# Shaping a minibinder against a histone methyltransferase

A tryptophan sits on one of the target's helices, among methionines and other aromatic residues, and the site runs from there to a beta strand. The target is histone-lysine N-methyltransferase, H3 lysine-79 specific, from Protostomia, possibly just one domain of it.

Target sequence: MIDEIEITSEDVFLDLGSGVGQVVLQMAAATPCKICLGVEKADVPSRYAEQMTASFKKWMGWYGKKYGEYKLLKGDFLTQEYREKITSASIVFVNNFAFGPTVDHSLKERFADLKDGARIVSSKSFCPLNFRITDRNLS

Starting binder sequence: PRDSVERVGGYTILTIRGRRRASRRFRRFARGLARAAREARRVPREARRIARRAGRSSRESVESPRFLAYQRVFFRFLPRFFRRN

In silico complex, binder last:
Amino acid sequence: MIDEIEITSEDVFLDLGSGVGQVVLQMAAATPCKICLGVEKADVPSRYAEQMTASFKKWMGWYGKKYGEYKLLKGDFLTQEYREKITSASIVFVNNFAFGPTVDHSLKERFADLKDGARIVSSKSFCPLNFRITDRNLS
Amino acid sequence: PRDSVERVGGYTILTIRGRRRASRRFRRFARGLARAAREARRVPREARRIARRAGRSSRESVESPRFLAYQRVFFRFLPRFFRRN
Repeated sequence: MIDEIEITSEDVFLDLGSGVGQVVLQMAAATPCKICLGVEKADVPSRYAEQMTASFKKWMGWYGKKYGEYKLLKGDFLTQEYREKITSASIVFVNNFAFGPTVDHSLKERFADLKDGARIVSSKSFCPLNFRITDRNLS
Repeated sequence: PRDSVERVGGYTILTIRGRRRASRRFRRFARGLARAAREARRVPREARRIARRAGRSSRESVESPRFLAYQRVFFRFLPRFFRRN
């Protein structure tokens, strides 16, 4: 049941490293988000994402279900082109478990410019952006 | 205000300069995303089993039978995430 979740038509969802687009399509089908975006750099997943989009339209037509706006973009989310897309998002999903320290640092720098109240859902913590929760409460 | 951090279903929710922690509603949503991401990673194995049971004839000109099988399973179970009426 999604009606208990604080997701509204004012939310902008962004999946960094969206792969074949499954999370973005699920969000577009299940939530009232203004728009759901995904960014994927790799060629093969991006080609599969095109197939996923074509299939999504057919299956949602069969179900008779309306869905929200989404875009599955091919690109490197660390480029200048994507900086504004990141900082404008209100909900960011990123599976960063295998990211190295350079990518993590670059993302932290961009996340510092997110709007107040923005949410980042990640597989590995980005702390500390403003404070260290795990080791700095000693004082 | 400071950032706040929570762990939910193997995922972390970071709220940027929030006055308080994420709501109970958003935490449930994050668990749902984490569950969906985990289940999606498991779908290819189940999709392969379904494709084998359906036989070898194919009307679709696709280059990846494994990915096609994944799609069918993903979209067949997608309604689980629709709003309840």

The 85-residue binder pairs its second strand with the target's strand and lays two helices alongside. Every structure and outcome here is computed, with nothing measured at the bench. Each mutant is made from the running best, initially the starting binder, and compared with it.

## 1. F26H and R84L

Q: Do F26H and R84L compromise predicted binding?

A: Yes, it is compromised. Binder F26, in the first helix, rests against target I91, R119 and V121, whereas the more polar histidine only grazes target I5. At the binder's tail, leucine brushes target I2 and D3, where R84 had no lasting partner. Lost hydrophobic packing is a plausible cause, though this pair alone cannot show it.

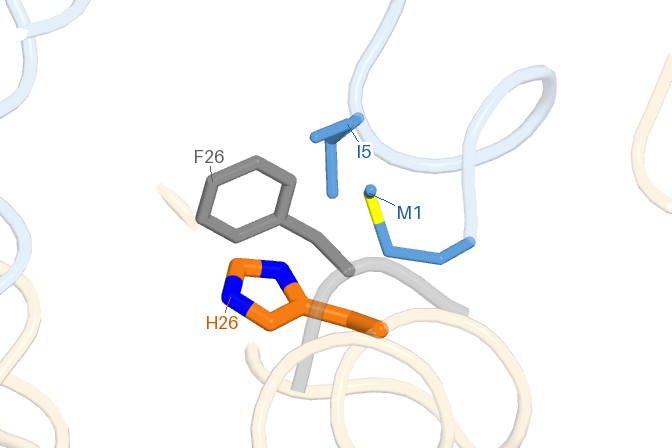
Binder F26H near target M1 and I5, with the old binder overlaid on the new pose, the old side chain gray, the new one orange and target residues blue. Here and below, any dashes link polar atoms that lie close in one sampled model; some don't hold up in repeat predictions, and the text doesn't count them.

## 2. R17I and F82Q

Q: If R17I and F82Q were made, would modelled binding suffer?

A: Yes, severely, and no reliable pose emerges. Binder loop residue R17 had a salt bridge to target D116 and hydrogen bonds to the backbone of target A112 and L114. Binder F82 lay against target A29, M60, Y63 and K65. Isoleucine lacks the charge and glutamine the ring, so either edit could be responsible.

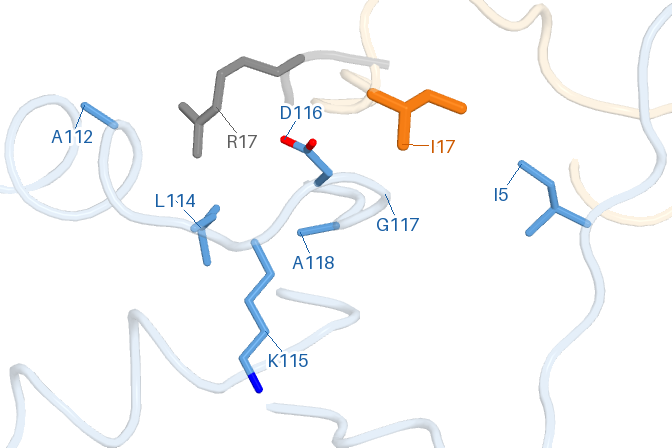
Binder R17I with target A112, L114, K115 and D116.

## 3. I16N and P79L

Q: What is the expected binding outcome of I16N with P79L?

A: Probably greatly diminished binding. Binder strand residue I16 nestles among target L114, A118 and I120. Asparagine keeps the strand pairing and hydrogen-bonds to the backbone of target L114 and K115, but retains packing only with A118. Leucine at binder 79 adds target W59 to its Y63 contact. A polar group in a greasy spot may be costly, but so may replacing the proline.

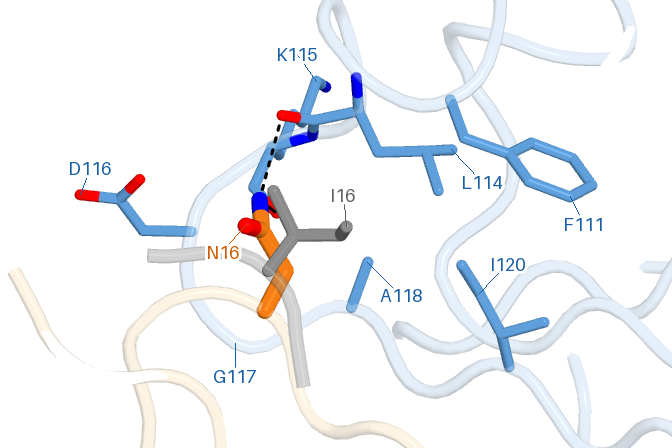
Binder I16N with target L114, K115, A118 and I120.

## 4. F26Y and R84K

Q: Gain, loss or no change in predicted binding from F26Y and R84K?

A: Loss. Tyrosine gives up target I91 and V121 and hardly reaches target R119, while the tail lysine skims target D3. As with histidine, a ring bearing a polar group seems to suit binder 26 poorly, although again it is not the only edit.

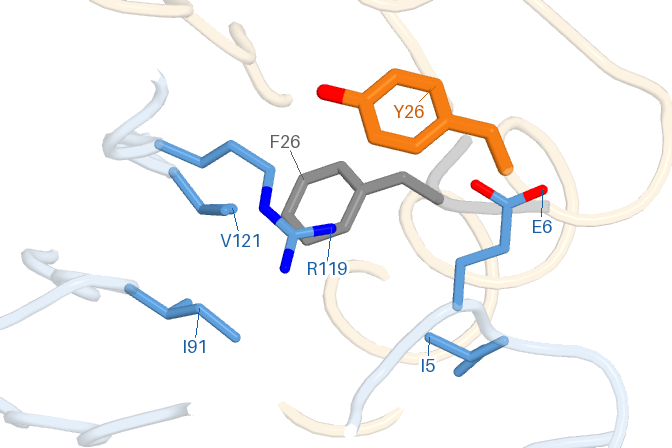
Binder F26Y with target I91, R119 and V121.

## 5. I13Y and R17M

Q: How does predicted affinity change with I13Y and R17M?

A: It falls. Tyrosine on the binder strand meets target R119 and V121 more fully than I13 did. Methionine still lies against target D116 but loses arginine's salt bridge and hydrogen bonds. Both mutants lacking R17 fare worse, which suggests those bonds matter without isolating them.

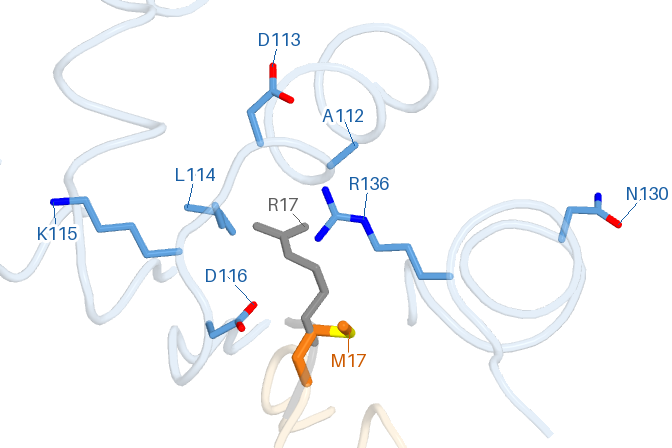
Binder R17M with target A112, L114 and D116.

## 6. F81G

Q: Does F81G compromise predicted binding?

A: Yes, it weakens it. Binder F81, late in the second helix, leans on target Q26, and glycine holds no contact. Binder F75 also loses its hydrogen bond with target Y63. Glycine removes packing surface and tends to loosen helices, and either effect could explain the loss.

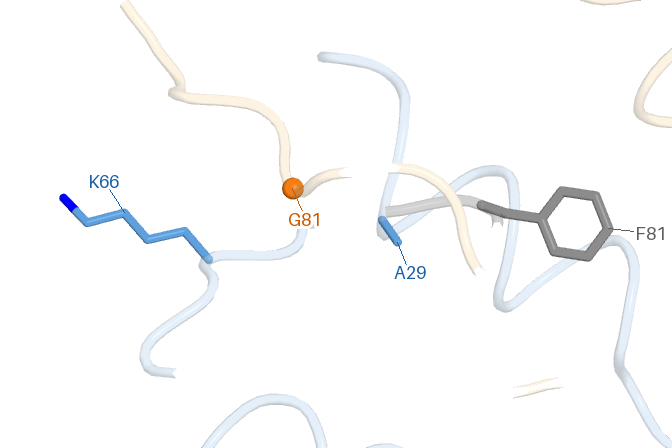
Binder F81G near target A29 and K66, with the old binder overlaid on the new pose.

## 7. G10F

Q: If G10F were made, would modelled binding suffer?

A: No, it would hold steady. The binder's loop glycine only grazes target S123, and phenylalanine does little more with target S122 and S123. The ring apparently finds nothing to fill.

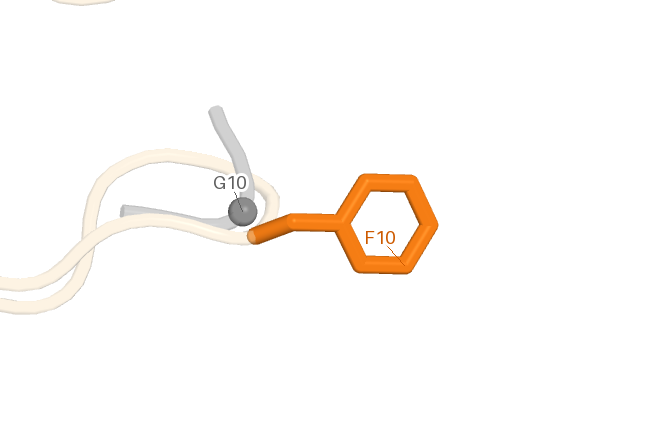
Binder G10F, with no target residue close enough to draw.

## 8. R84L

Q: What is the expected binding outcome of R84L alone?

A: Probably unchanged binding. Binder R84 has no regular partner, and leucine just brushes target A30. This points to F26H as the damaging edit in mutant 1.

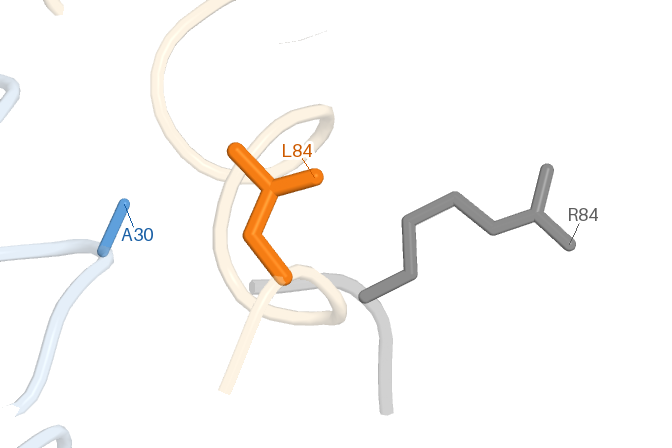
Binder R84L near target A30, with the old binder overlaid on the new pose.

## 9. Q71E

Q: Gain, loss or no change in predicted binding from Q71E?

A: No change. Binder Q71, in the second helix, touches target M52 and hydrogen-bonds to target S55. Glutamate, similar in shape and also a hydrogen-bond acceptor, does both, which may be why its charge is tolerated.

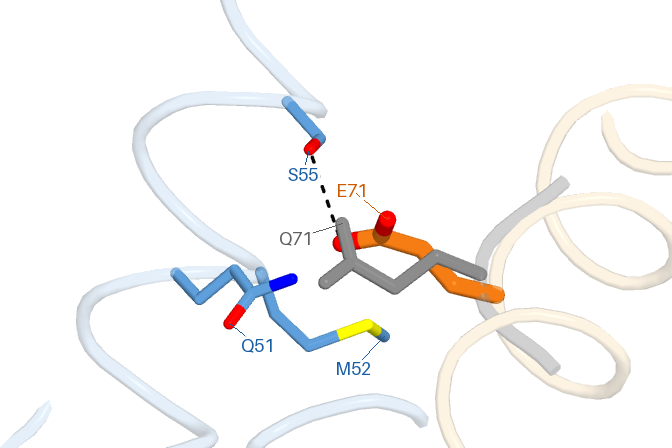
Binder Q71E with target Q51, M52 and S55.

## 10. L14A

Q: How does predicted affinity change with L14A?

A: It holds steady. Alanine gives up leucine's packing against target I120 and L129 but keeps the backbone hydrogen bond to I120. That packing seems dispensable at this binder strand position.

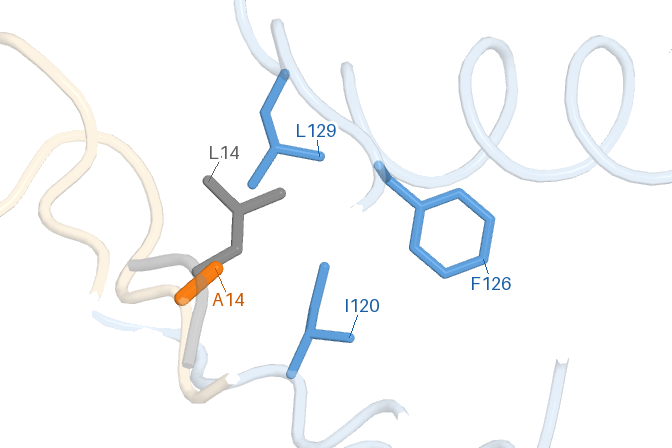
Binder L14A with target I120, F126 and L129.

## 11. F81V

Q: Does F81V compromise predicted binding?

A: No, it stays intact. Valine keeps the contact with target Q26 and adds target A30. Set beside glycine, this suggests that binder 81 needs some nonpolar bulk but no ring. The starting binder remains the running best.

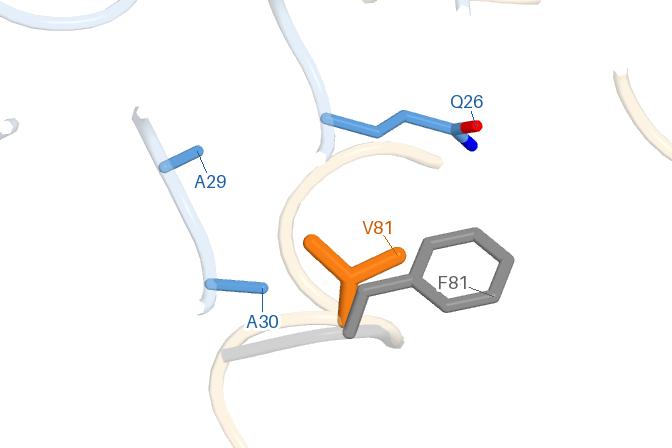
Binder F81V with target Q26, A29 and A30.

## 12. S23H and F81N

Q: If S23H and F81N were made, would modelled binding suffer?

A: Yes, it would. Binder loop residue S23 hydrogen-bonds to target E6, and histidine trades that bond for packing against target E4 and I5. Asparagine at binder 81 scarcely reaches target Q26. The result fits a nonpolar preference at 81, but the lost hydrogen bond may also count.

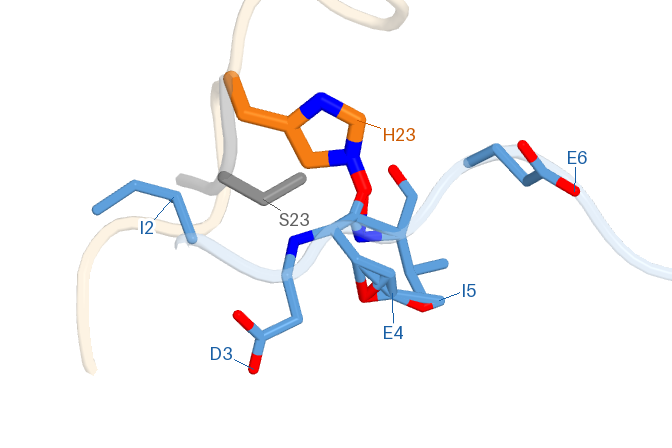
Binder S23H with target E4, I5 and E6.

## 13. A22M and L78K

Q: What is the expected binding outcome of A22M with L78K?

A: Probably diminished binding. Binder loop position 22 has no lasting target contact before or after. In the binder's second helix, L78 fits against target Q26, A29 and F56, and lysine abandons them all. Binder P79 and F82 also lose target Y63. A charge in this largely nonpolar patch is the likelier cause, though it is not tested alone.

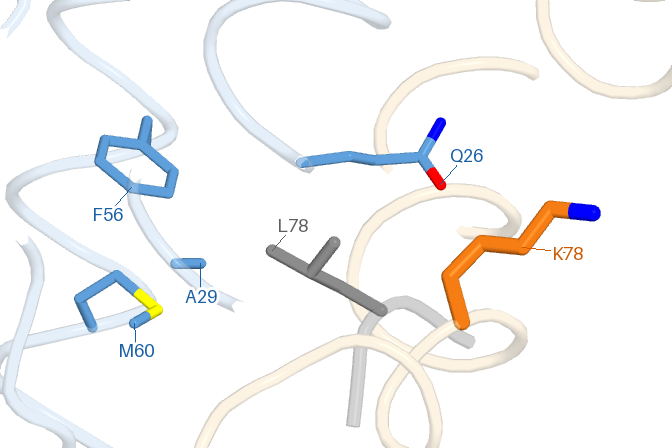
Binder L78K with target Q26, A29, F56 and M60.

## 14. Y11W and A30V

Q: Gain, loss or no change in predicted binding from Y11W and A30V?

A: Gain. Tryptophan on the binder strand keeps tyrosine's contacts with target F93, V121, S122 and S123 and extends to target N95. Valine in the first helix meets target V121, as alanine did, while binder F26 slips off target I91 and V121. The larger side chains may cover this surface better, but neither can be credited alone. Both are carried into the new running best.

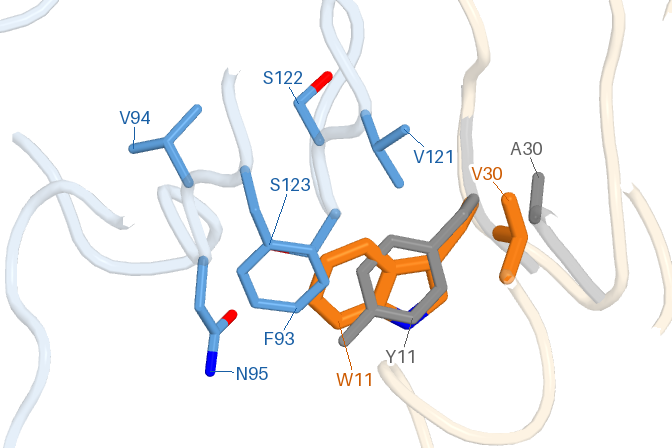
Binder Y11W and A30V with target F93, N95, V121, S122 and S123.

## 15. F26L

Q: How does predicted affinity change with F26L?

A: It rises. In the running best, binder F26 lies against target E6, I7 and R119. Leucine keeps I7 and R119 and regains V121, and nearby binder R20 picks up target D3 and I5. Unlike histidine and tyrosine, leucine has no polar group, and it may fit beside binder V30 more easily than phenylalanine. F26L joins the running best.

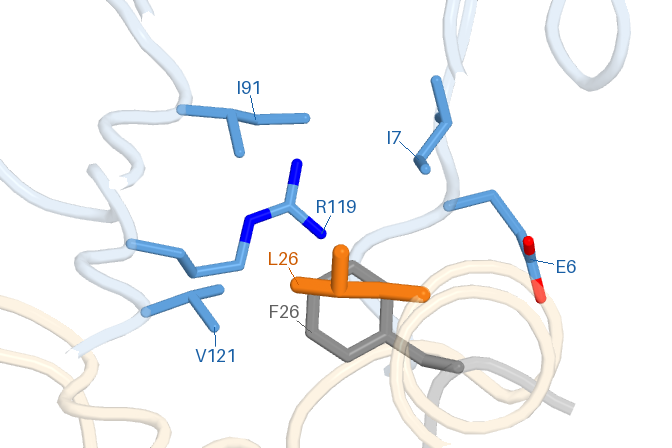
Binder F26L with target E6, I7, R119 and V121.

## 16. L14R and T15V

Q: Do L14R and T15V compromise predicted binding?

A: No, they strengthen it. Binder L14 now rests on target I120, F126, C127 and L129. Arginine keeps the backbone bond to I120 and replaces the packing with hydrogen bonds to target S125 and the F126 backbone. Valine, like threonine, meets target G117 and R119. Since alanine showed little need for leucine's packing, the new bonds may be a net benefit, though valine could contribute. Both edits join the running best.

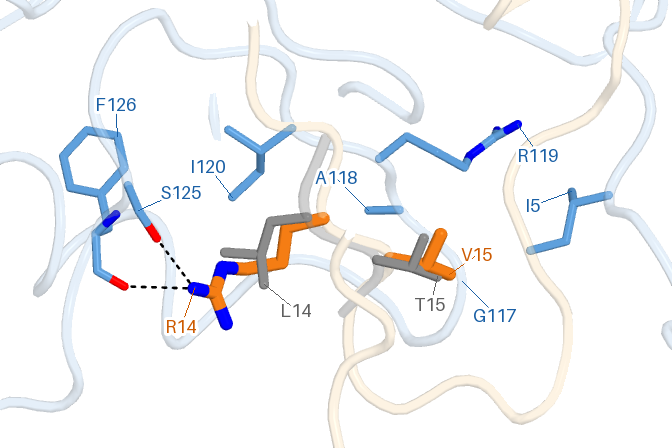
Binder L14R and T15V with target G117, R119, I120, S125 and F126.

## 17. F82I

Q: If F82I were made, would modelled binding suffer?

A: Yes, it would. Isoleucine keeps target M60 and K65 but loses A29 and Y63. Hydrophobicity alone seems insufficient at binder 82, where the broad ring spans the patch, a reading that also fits the mutant containing F82Q. The edit is dropped.

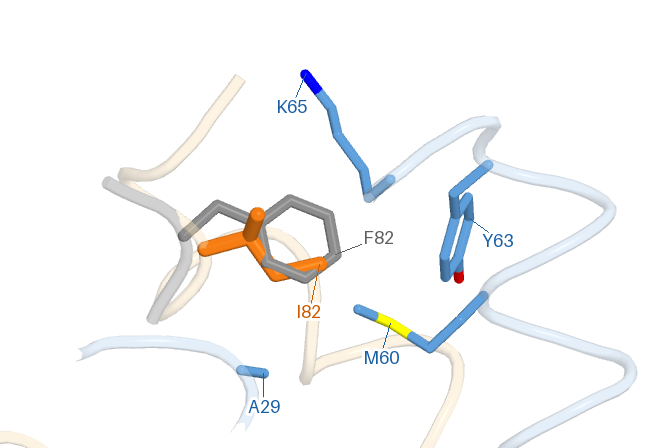
Binder F82I with target A29, M60, Y63 and K65.

## What this target wants

The best design is mutant 16, carrying Y11W, L14R, T15V, F26L and A30V. It is predicted to bind far better than the start, with a confidently modelled interface.

Final binder sequence: PRDSVERVGGWTIRVIRGRRRASRRLRRFVRGLARAAREARRVPREARRIARRAGRSSRESVESPRFLAYQRVFFRFLPRFFRRN

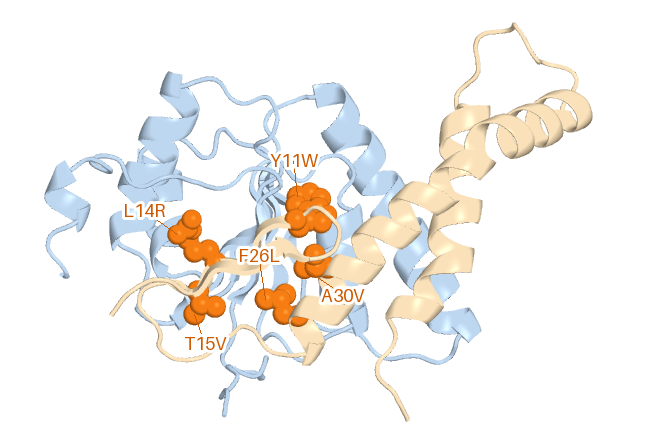
The final complex, with the target pale blue, the binder pale orange and side chains that differ from the start as orange spheres.

The predictions favor a binder strand paired through positions 12, 14 and 16 with the target backbone from G117 to S122. Along it they favor a large aromatic at 11, a long hydrogen-bond donor at 14, nonpolar residues at 15 and 16, and arginine at 17 facing target D116. These preferences come largely from paired edits, so each is tentative.

In the binder's first helix, they favor aliphatic side chains at 26 and 30 against target V121. At the end of the second helix, they favor leucine at 78, some nonpolar bulk at 81 and phenylalanine at 82. Binder F67, F74 and F75 also cover the target's helices around M52, with F75 reaching the tryptophan, W59, but they remain untested.

Binder positions 10 and 84 appear tolerant, and 71 accepts glutamate. The predictions argue against polar rings at 26, polar or charged residues at 16 and 78, glycine or asparagine at 81, and giving up either the charge at 17 or the ring at 82.